The target is the Cyclic-phosphate processing Receiver domain-containing protein from Rubrobacter.

Target sequence: METRNQNAAESPVRLWLDDLRPVPDGWTWVKTVEEAVSLIENGRVAEASLDHDLGEGTQEGHRLVLWMAEHGLWPSEAISVHSSNPPGAERMCAVIERYGPYRRIRGTRRFVAVM

Starting antibody Fv, with VH and VL each numbered sequentially: VH: EVQLVQSGAEVKKPGASVKVSCKASGYDFEYSIMYWVRQAPGQGLEWIGEIDAWDGKTNFNEKFKSRATLTVDTSTSTAYLELSSLRSEDTAVYYCARGLNFSYWGQGTLVTVSS VL: DIQMTQSPSSLSASVGDRVTITCKASQNINNWLAWFQQKPGKAPKGLIYSASSLLSGVPSRFSGSGSGTDFTLTISSLQPEDFATYYCQQQYSGRSTFGQGTKVEIK

Predicted structure:
Amino acid sequence: METRNQNAAESPVRLWLDDLRPVPDGWTWVKTVEEAVSLIENGRVAEASLDHDLGEGTQEGHRLVLWMAEHGLWPSEAISVHSSNPPGAERMCAVIERYGPYRRIRGTRRFVAVM
Amino acid sequence: EVQLVQSGAEVKKPGASVKVSCKASGYDFEYSIMYWVRQAPGQGLEWIGEIDAWDGKTNFNEKFKSRATLTVDTSTSTAYLELSSLRSEDTAVYYCARGLNFSYWGQGTLVTVSS
Amino acid sequence: DIQMTQSPSSLSASVGDRVTITCKASQNINNWLAWFQQKPGKAPKGLIYSASSLLSGVPSRFSGSGSGTDFTLTISSLQPEDFATYYCQQQYSGRSTFGQGTKVEIK
Repeated sequence: METRNQNAAESPVRLWLDDLRPVPDGWTWVKTVEEAVSLIENGRVAEASLDHDLGEGTQEGHRLVLWMAEHGLWPSEAISVHSSNPPGAERMCAVIERYGPYRRIRGTRRFVAVM
Repeated sequence: EVQLVQSGAEVKKPGASVKVSCKASGYDFEYSIMYWVRQAPGQGLEWIGEIDAWDGKTNFNEKFKSRATLTVDTSTSTAYLELSSLRSEDTAVYYCARGLNFSYWGQGTLVTVSS
Repeated sequence: DIQMTQSPSSLSASVGDRVTITCKASQNINNWLAWFQQKPGKAPKGLIYSASSLLSGVPSRFSGSGSGTDFTLTISSLQPEDFATYYCQQQYSGRSTFGQGTKVEIK
């Protein structure tokens, strides 16, 4: 008889990186690149949605995407960019498309895992 | 394999300028950030600045901002540091480094400034 | 700019000793702290990123800890090849800075 135990170590994480926009139901809200890196390093992030502009005094979201590319550590199922900053969003999408293990959903800034 | 190969040693007089090159290979140059660091003889490491090869955006140590210029040439995968109005205290080994973790370093370029 | 202060500036130790080097930031840098090793005449070599994560190929005797403003590099059992100068670096802001270095010498 298996006990269902819903904790961060056993459940897939849906990561929402945004300093202002409210987190969707069922997602984990982080406001900084550093917080996002901490979760991704643990290998439990299934999906992430990333903003570019994260406020003054902290790193912008494209730095997270560069970090993921450098380390080969990616959300296992999907990644999206929800920024309203077109140059920043374009940079993030370009890196995700080049280095991420995904295909882009046509006409969107959403990328889903290949396989 | 990632390689950063820097230009040769330079001897300059005070008031002159120097331009150090850093030719990169083994990675997608335009998707990465190049960092510049120097080290005076017997001294520690000093961050000069960085350039994002994607759009040419730079950040500088305030100490160098008025005298340092960072550029890239994506067609040759080469980054450049130019330091003007040289002084004797600018005598140092100048390094380029690539990646958010400074994982790959050039061999260093000795610049000697003497009267 | 964020100032990084290392302690001590130098130390003498024997093979097999436990060595501890500290690094203090002038403001909160969360865990965006890296450690480097440098031997004379060589470019620096990365050891640790994100305060505690070892880079590939770095021996497990190296460890890092800390967050916020206070960080520590520990070498659990010093080896002959570990005599070098060690630097911390903050990577929190887009205007990175290094500590002044700690020289580890054989005694």

All structures and binding outcomes here are computed, and however reasonable they look, none has been measured.

Q: Round 1 shrinks a framework tyrosine to valine. The starting design is the baseline, and it has no reliable placement on the target, so the tyrosine's contacts are unknown. Can I order VL Y49V without expecting to lose binding?

A: No, binding is predicted to drop. The variant cannot be placed reliably either, so no contacts explain the result. The baseline stays.

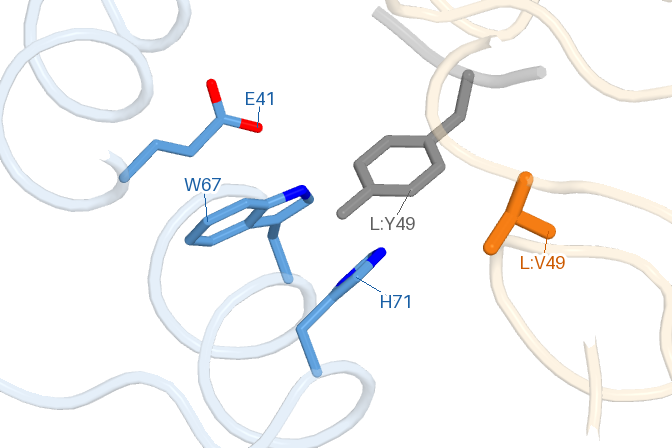
VL Y49V with target E41, W67 and H71, colored as in all close-ups: old side chain gray, new one orange, target residues blue. Each close-up shows one of several predicted models, with close polar atoms joined by dashes; the discussion ignores those that don't recur across predictions.

Q: Round 2 replaces a CDR-H1 tyrosine and a CDR-H3 arginine, whose contacts are also unknown. Up, down, or flat: predicted binding after VH Y35V+R98N?

A: Down. There is still no trustworthy pose to suggest why, and the effects of the two changes cannot be separated. Neither is kept.

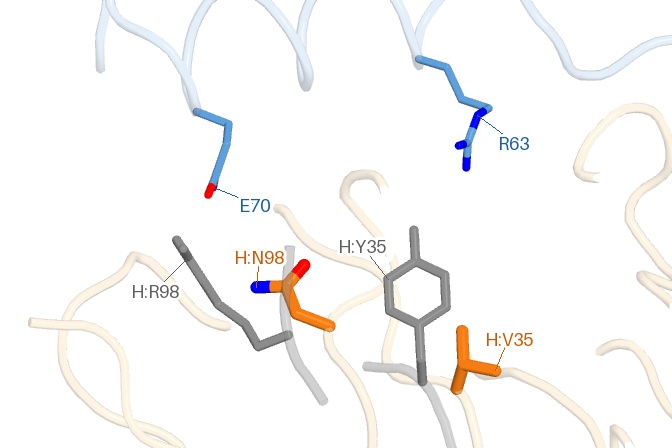
VH Y35V+R98N with target R63 and E70.

Q: Round 3 swaps a small CDR-L2 serine, its partners unknown, for a long, positively charged arginine. Quick sanity check on VL S50R: gain, loss, or wash?

A: A large predicted gain, and the antibody now takes up a well-defined position. VL R50 forms a salt bridge with target E41, hydrogen-bonds to target S38, and lies against target V37 and E41. Arginine probably suits this helical patch because its charged tip pairs with the acid while its stem covers the valine. This design becomes the baseline.

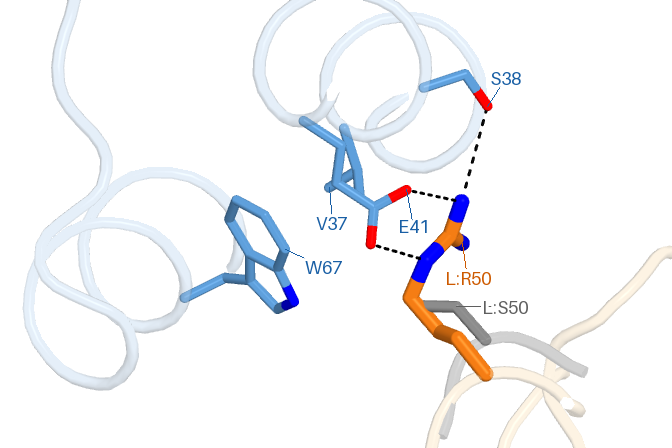
VL S50R with target V37, S38, E41 and W67.

Q: Round 4 puts histidine in place of a CDR-H3 glycine that only grazes target E70. If we make VH G99H, do we lose predicted affinity?

A: Yes, it falls sharply, and the pose becomes uncertain. Glycine has no side chain and allows unusual backbone angles, so histidine may crowd the interface or reshape the loop. The glycine stays.

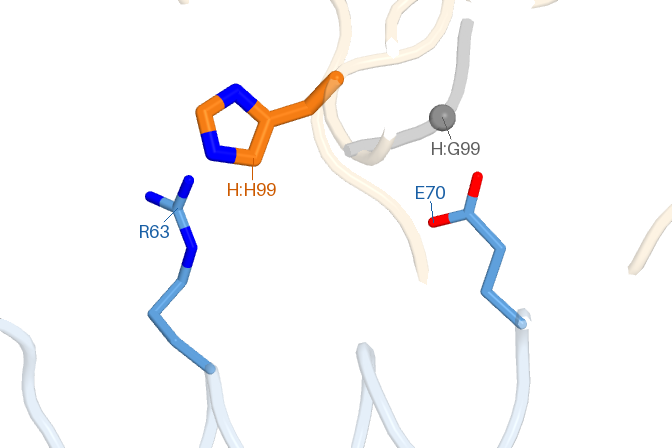
VH G99H laid onto the baseline's pose, with target R63 and E70.

Q: Round 5 reverses the charge of VH E50 in CDR-H2, which forms a salt bridge with target R63, and adds a methyl group to the glycine beside target E70. Does VH E50K+G99A hurt or help?

A: It hurts predicted binding badly, leaving no dependable pose. Lysine would set a positive charge against target R63, and even alanine may be too much at VH 99. Either could be responsible, and both are dropped.

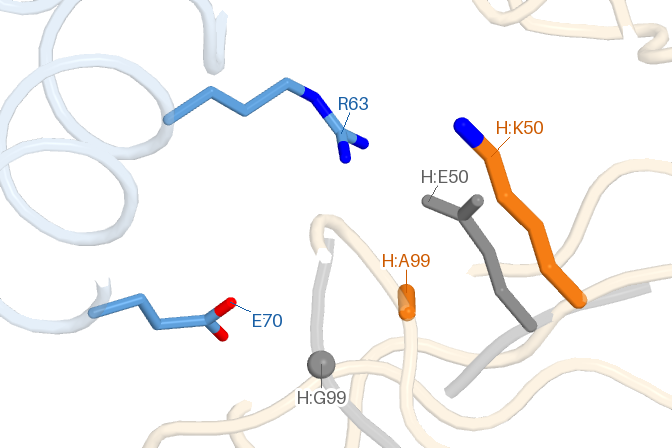
VH E50K+G99A with target R63 and E70.

Q: Round 6 shortens the acid paired with target R63 and puts arginine at the glycine next to target E70. Is VH E50D+G99R safe to order without losing predicted binding?

A: No, a steep drop is expected, and the antibody has no clear placement. Arginine near a glutamate looks attractive, but a charge pair needs room to form. Every replacement of VH G99 so far accompanies a large loss, which suggests a constraint on space or backbone shape, although the shorter acid may contribute. The baseline is unchanged.

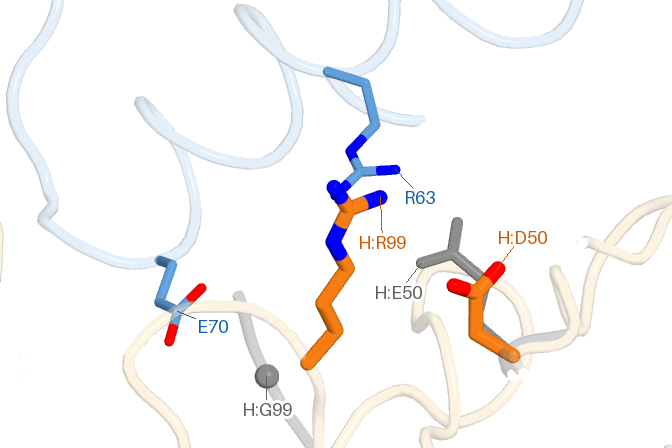
VH E50D+G99R laid onto the baseline's pose, with target R63 and E70.

Q: Round 7 turns to VH Y31 in CDR-H1, which rests against target A94, V95, R98 and Y99 and makes a backbone hydrogen bond with target R91. After VH Y31D, is binding up, down, or flat?

A: Far down in the prediction, with no settled pose. Aspartate might seem a match for the nearby arginines, but it cannot cover a helix face as an aromatic ring does. Losing that broad contact is the likely cost, and the tyrosine stays.

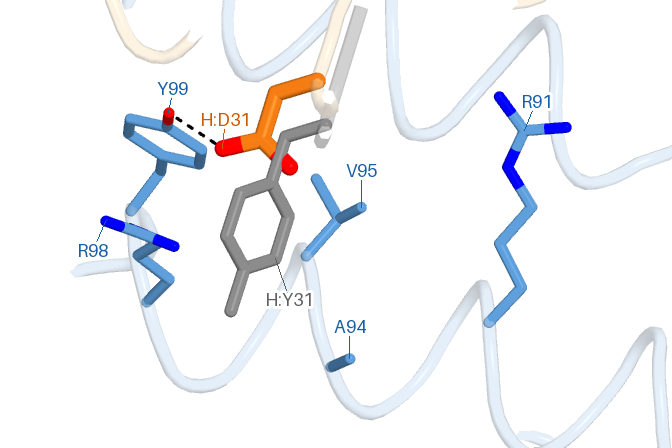
VH Y31D with target R91, A94, V95, R98 and Y99.

Q: Round 8 enlarges a CDR-L3 serine that makes no consistent contact with the target. A quick check on VL S96Y: gain, loss, or wash?

A: A predicted gain. VL Y96 hydrogen-bonds to target R63, the arginine already paired with VH E50. Both serine and tyrosine carry a hydroxyl, but the ring apparently holds it far enough out to reach. The baseline now carries VL S50R+S96Y.

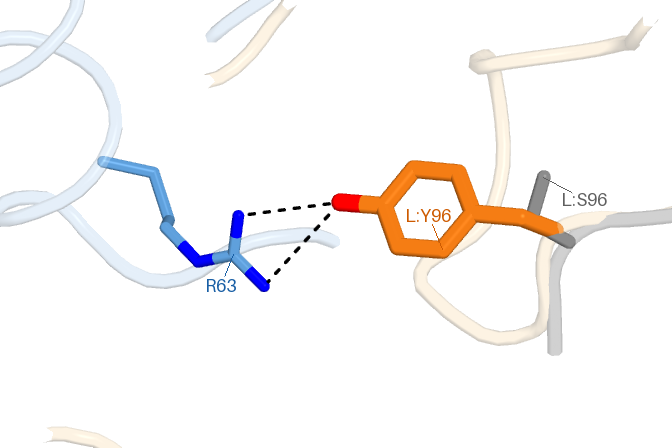
VL S96Y with target R63.

Q: Round 9 changes two aromatic residues: VH W54 in CDR-H2, which leans on target R91 and A94, and framework residue VL Y49, which lies against target H71. Does VH W54Y + VL Y49Q cost us affinity?

A: Yes, predicted affinity falls a long way, and the pose is no longer reliable. Tyrosine offers less surface than tryptophan, and glutamine has no ring to lay against the histidine. Either loss of packing could matter, and neither change is kept.

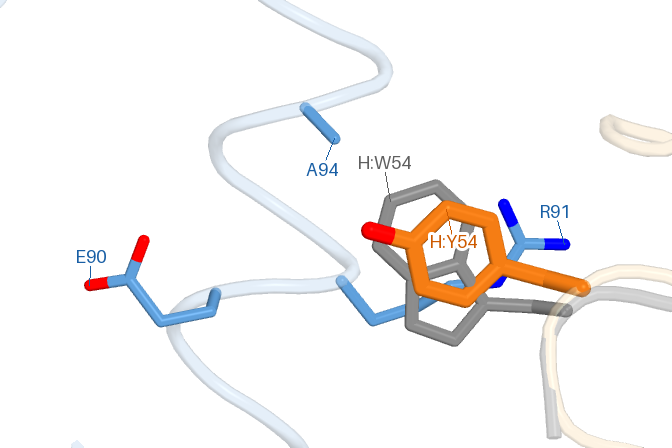
VH W54Y with target E90, R91 and A94.

Q: Round 10 changes only the framework tyrosine against target H71, this time to a smaller ring. Would you say VL Y49H hurts or helps?

A: It hurts predicted binding, though the pose survives. VL H49 still touches target H71, and VH L100 gains packing against target E70, so the contacts do not readily explain the decline. Perhaps the smaller, more polar ring fits less well. The tyrosine stays.

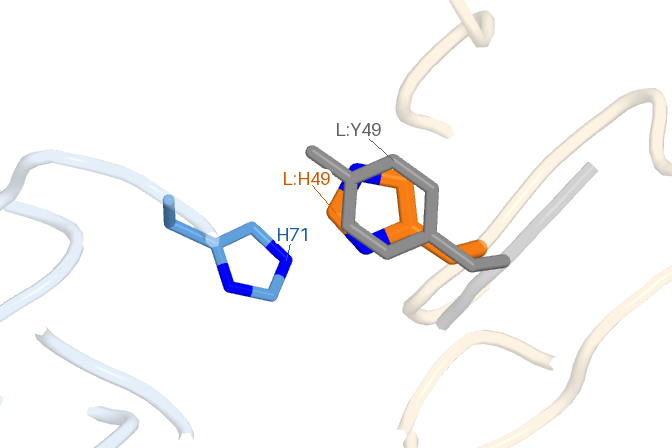
VL Y49H with target H71.

Q: Round 11 puts serine at VH Y31, which covers target A94, V95, R98 and Y99 and has the backbone bond to target R91. It also puts arginine at VL Y92 in CDR-L3, which sits against target E34. Can I order VH Y31S + VL Y92R and expect binding to hold?

A: No, binding is predicted to drop heavily, and no convincing pose remains. The result fits the need for a ring at VH 31 suggested by round 7, though the VL change may add to the damage. Any attraction between the new arginine and target E34 evidently fails to compensate. Both changes are discarded.

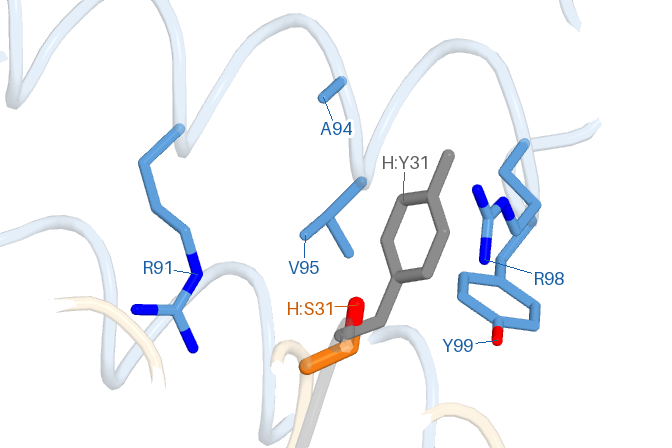
VH Y31S with target R91, A94, V95, R98 and Y99.

Q: Round 12 enlarges neighboring CDR-H3 residues. VH G99 brushes target E70, while VH L100 nestles against target L66 and W67 and makes a backbone hydrogen bond with target E70. Up, down, or flat after VH G99H+L100W?

A: Predicted binding is far down, and the placement is uncertain. The histidine alone causes a large loss in round 4, so this says little about tryptophan at VH 100. The baseline stands.

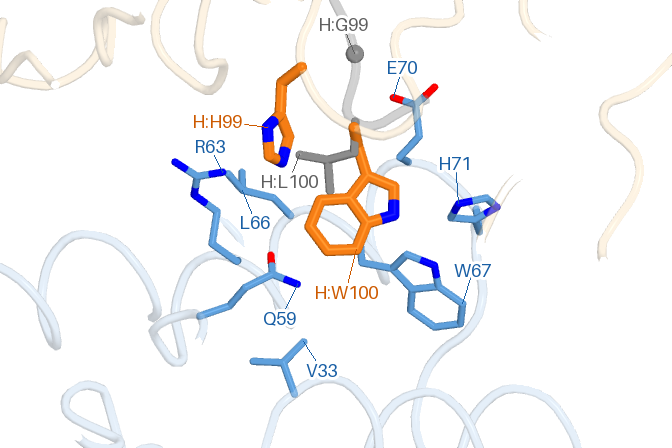
VH G99H+L100W with target residues including R63, L66, W67, E70 and H71.

Q: Round 13 puts phenylalanine at VH I33 in CDR-H1, which contacts target R63 and L66, and shortens the acid that pairs with target R63. Is VH I33F+E50D a gain, a loss, or a wash?

A: A large predicted loss, with no secure pose. Both positions meet the same arginine, so altering them together may upset the fit around it. This round cannot assign the blame to either, and neither is carried forward.

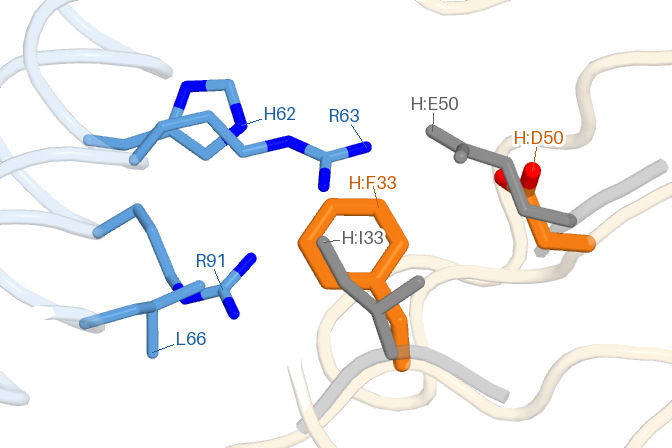
VH I33F+E50D with target H62, R63, L66 and R91.

Q: Round 14 alters two partners of target R63: VH E50, with its salt bridge, and VL Y96, with its hydrogen bond. If we make VH E50D + VL Y96V, do we lose affinity?

A: Yes, predicted affinity falls, but the pose holds. VH D50 keeps the salt bridge, whereas VL V96 makes no lasting contact. Elsewhere, VH Y31 loses its backbone bond to target R91, and VH L100 gains packing against target E70.

The lost hydrogen bonds are a plausible cause, though the shorter acid may have its own cost. Since aspartate can reach the arginine, the larger losses in rounds 6 and 13 probably involve the accompanying change or the combination. The baseline is retained.

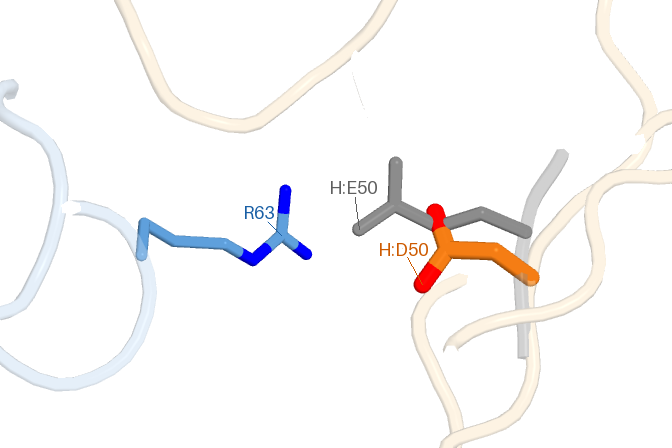
VH E50D with target R63.

Q: Round 15 puts tyrosine at a CDR-H2 aspartate that forms a salt bridge with target R91. Does VH D52Y hurt or help?

A: It hurts predicted binding greatly, and the antibody can no longer be placed with confidence. The change removes a charge pair and adds a bulky ring, either of which could disrupt the fit. The aspartate stays.

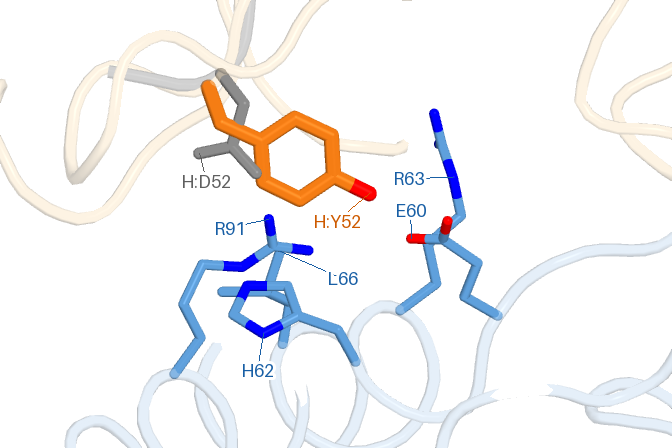
VH D52Y with target E60, H62, R63, L66 and R91.

Q: Round 16 puts tyrosine at VH I33, which lies against target R63 and L66, and at VL N30 in CDR-L1, which has no regular target contact. Can I order VH I33Y + VL N30Y without expecting to lose binding?

A: Yes, binding is predicted to improve. VH Y33 keeps the packing against target R63 and L66 and adds a hydrogen bond to target H62, while VL Y30 reaches target E34 and rests against it. Either or both may supply the gain.

A ring evidently can fit at VH 33, so bulk alone is unlikely to explain round 13, where the ring lacks a hydroxyl and comes with VH E50D. Both tyrosines join the baseline.

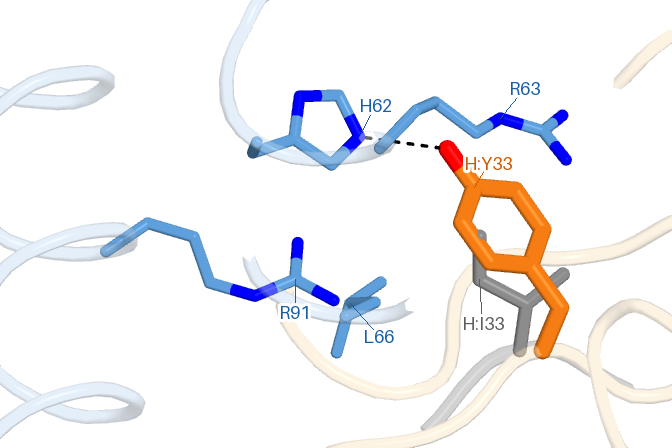
VH I33Y with target H62, R63, L66 and R91.

The best design overall carries VH I33Y and VL N30Y+S50R+S96Y. It is predicted to bind far better than the starting design, with a confidently modelled interface.

Final sequence: VH: EVQLVQSGAEVKKPGASVKVSCKASGYDFEYSYMYWVRQAPGQGLEWIGEIDAWDGKTNFNEKFKSRATLTVDTSTSTAYLELSSLRSEDTAVYYCARGLNFSYWGQGTLVTVSS VL: DIQMTQSPSSLSASVGDRVTITCKASQNIYNWLAWFQQKPGKAPKGLIYRASSLLSGVPSRFSGSGSGTDFTLTISSLQPEDFATYYCQQQYSGRYTFGQGTKVEIK

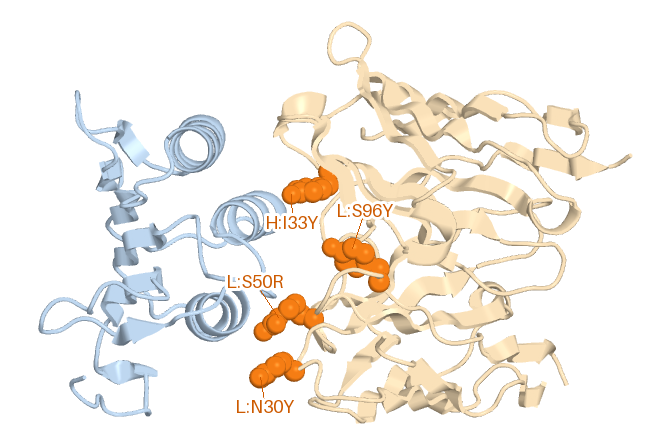
The whole final complex, with the target pale blue, the binder pale orange, and side chains that differ from the start as orange spheres.

Against this mostly helical site, the predictions favor matched charges surrounded by aromatic packing. The clearest gain comes from arginine at VL 50, facing target E41 and V37. Acids meet the target's arginines: VH E50 pairs with target R63, VH D52 with target R91, and the untested VH D28 with target R98. Target R63 also hydrogen-bonds to VH Y35 and VL Y96, while VH Y33 lies against it and bonds to target H62, so tyrosine's combination of ring and hydroxyl appears well suited there.

Around those charges, the predictions favor large rings: VH Y31 and W54 on the target helix running from R91 to Y99, VL Y49 at target H71, and VL Y30 and W32 near target E34. In CDR-H3 they favor glycine at VH 99, with VH L100 against target L66 and W67 and VH N101 bonded to target H71. The roles of VL W32 and VH N101 rest on the modelled contacts alone.

The predictions argue against adding bulk at VH 99, giving up the acids at VH 50 and 52, or trading the tyrosines at VH 31 and VL 49 for smaller side chains. A nearby opposite charge on the target does not appear to be reason enough to replace a well-packed ring or a loop glycine.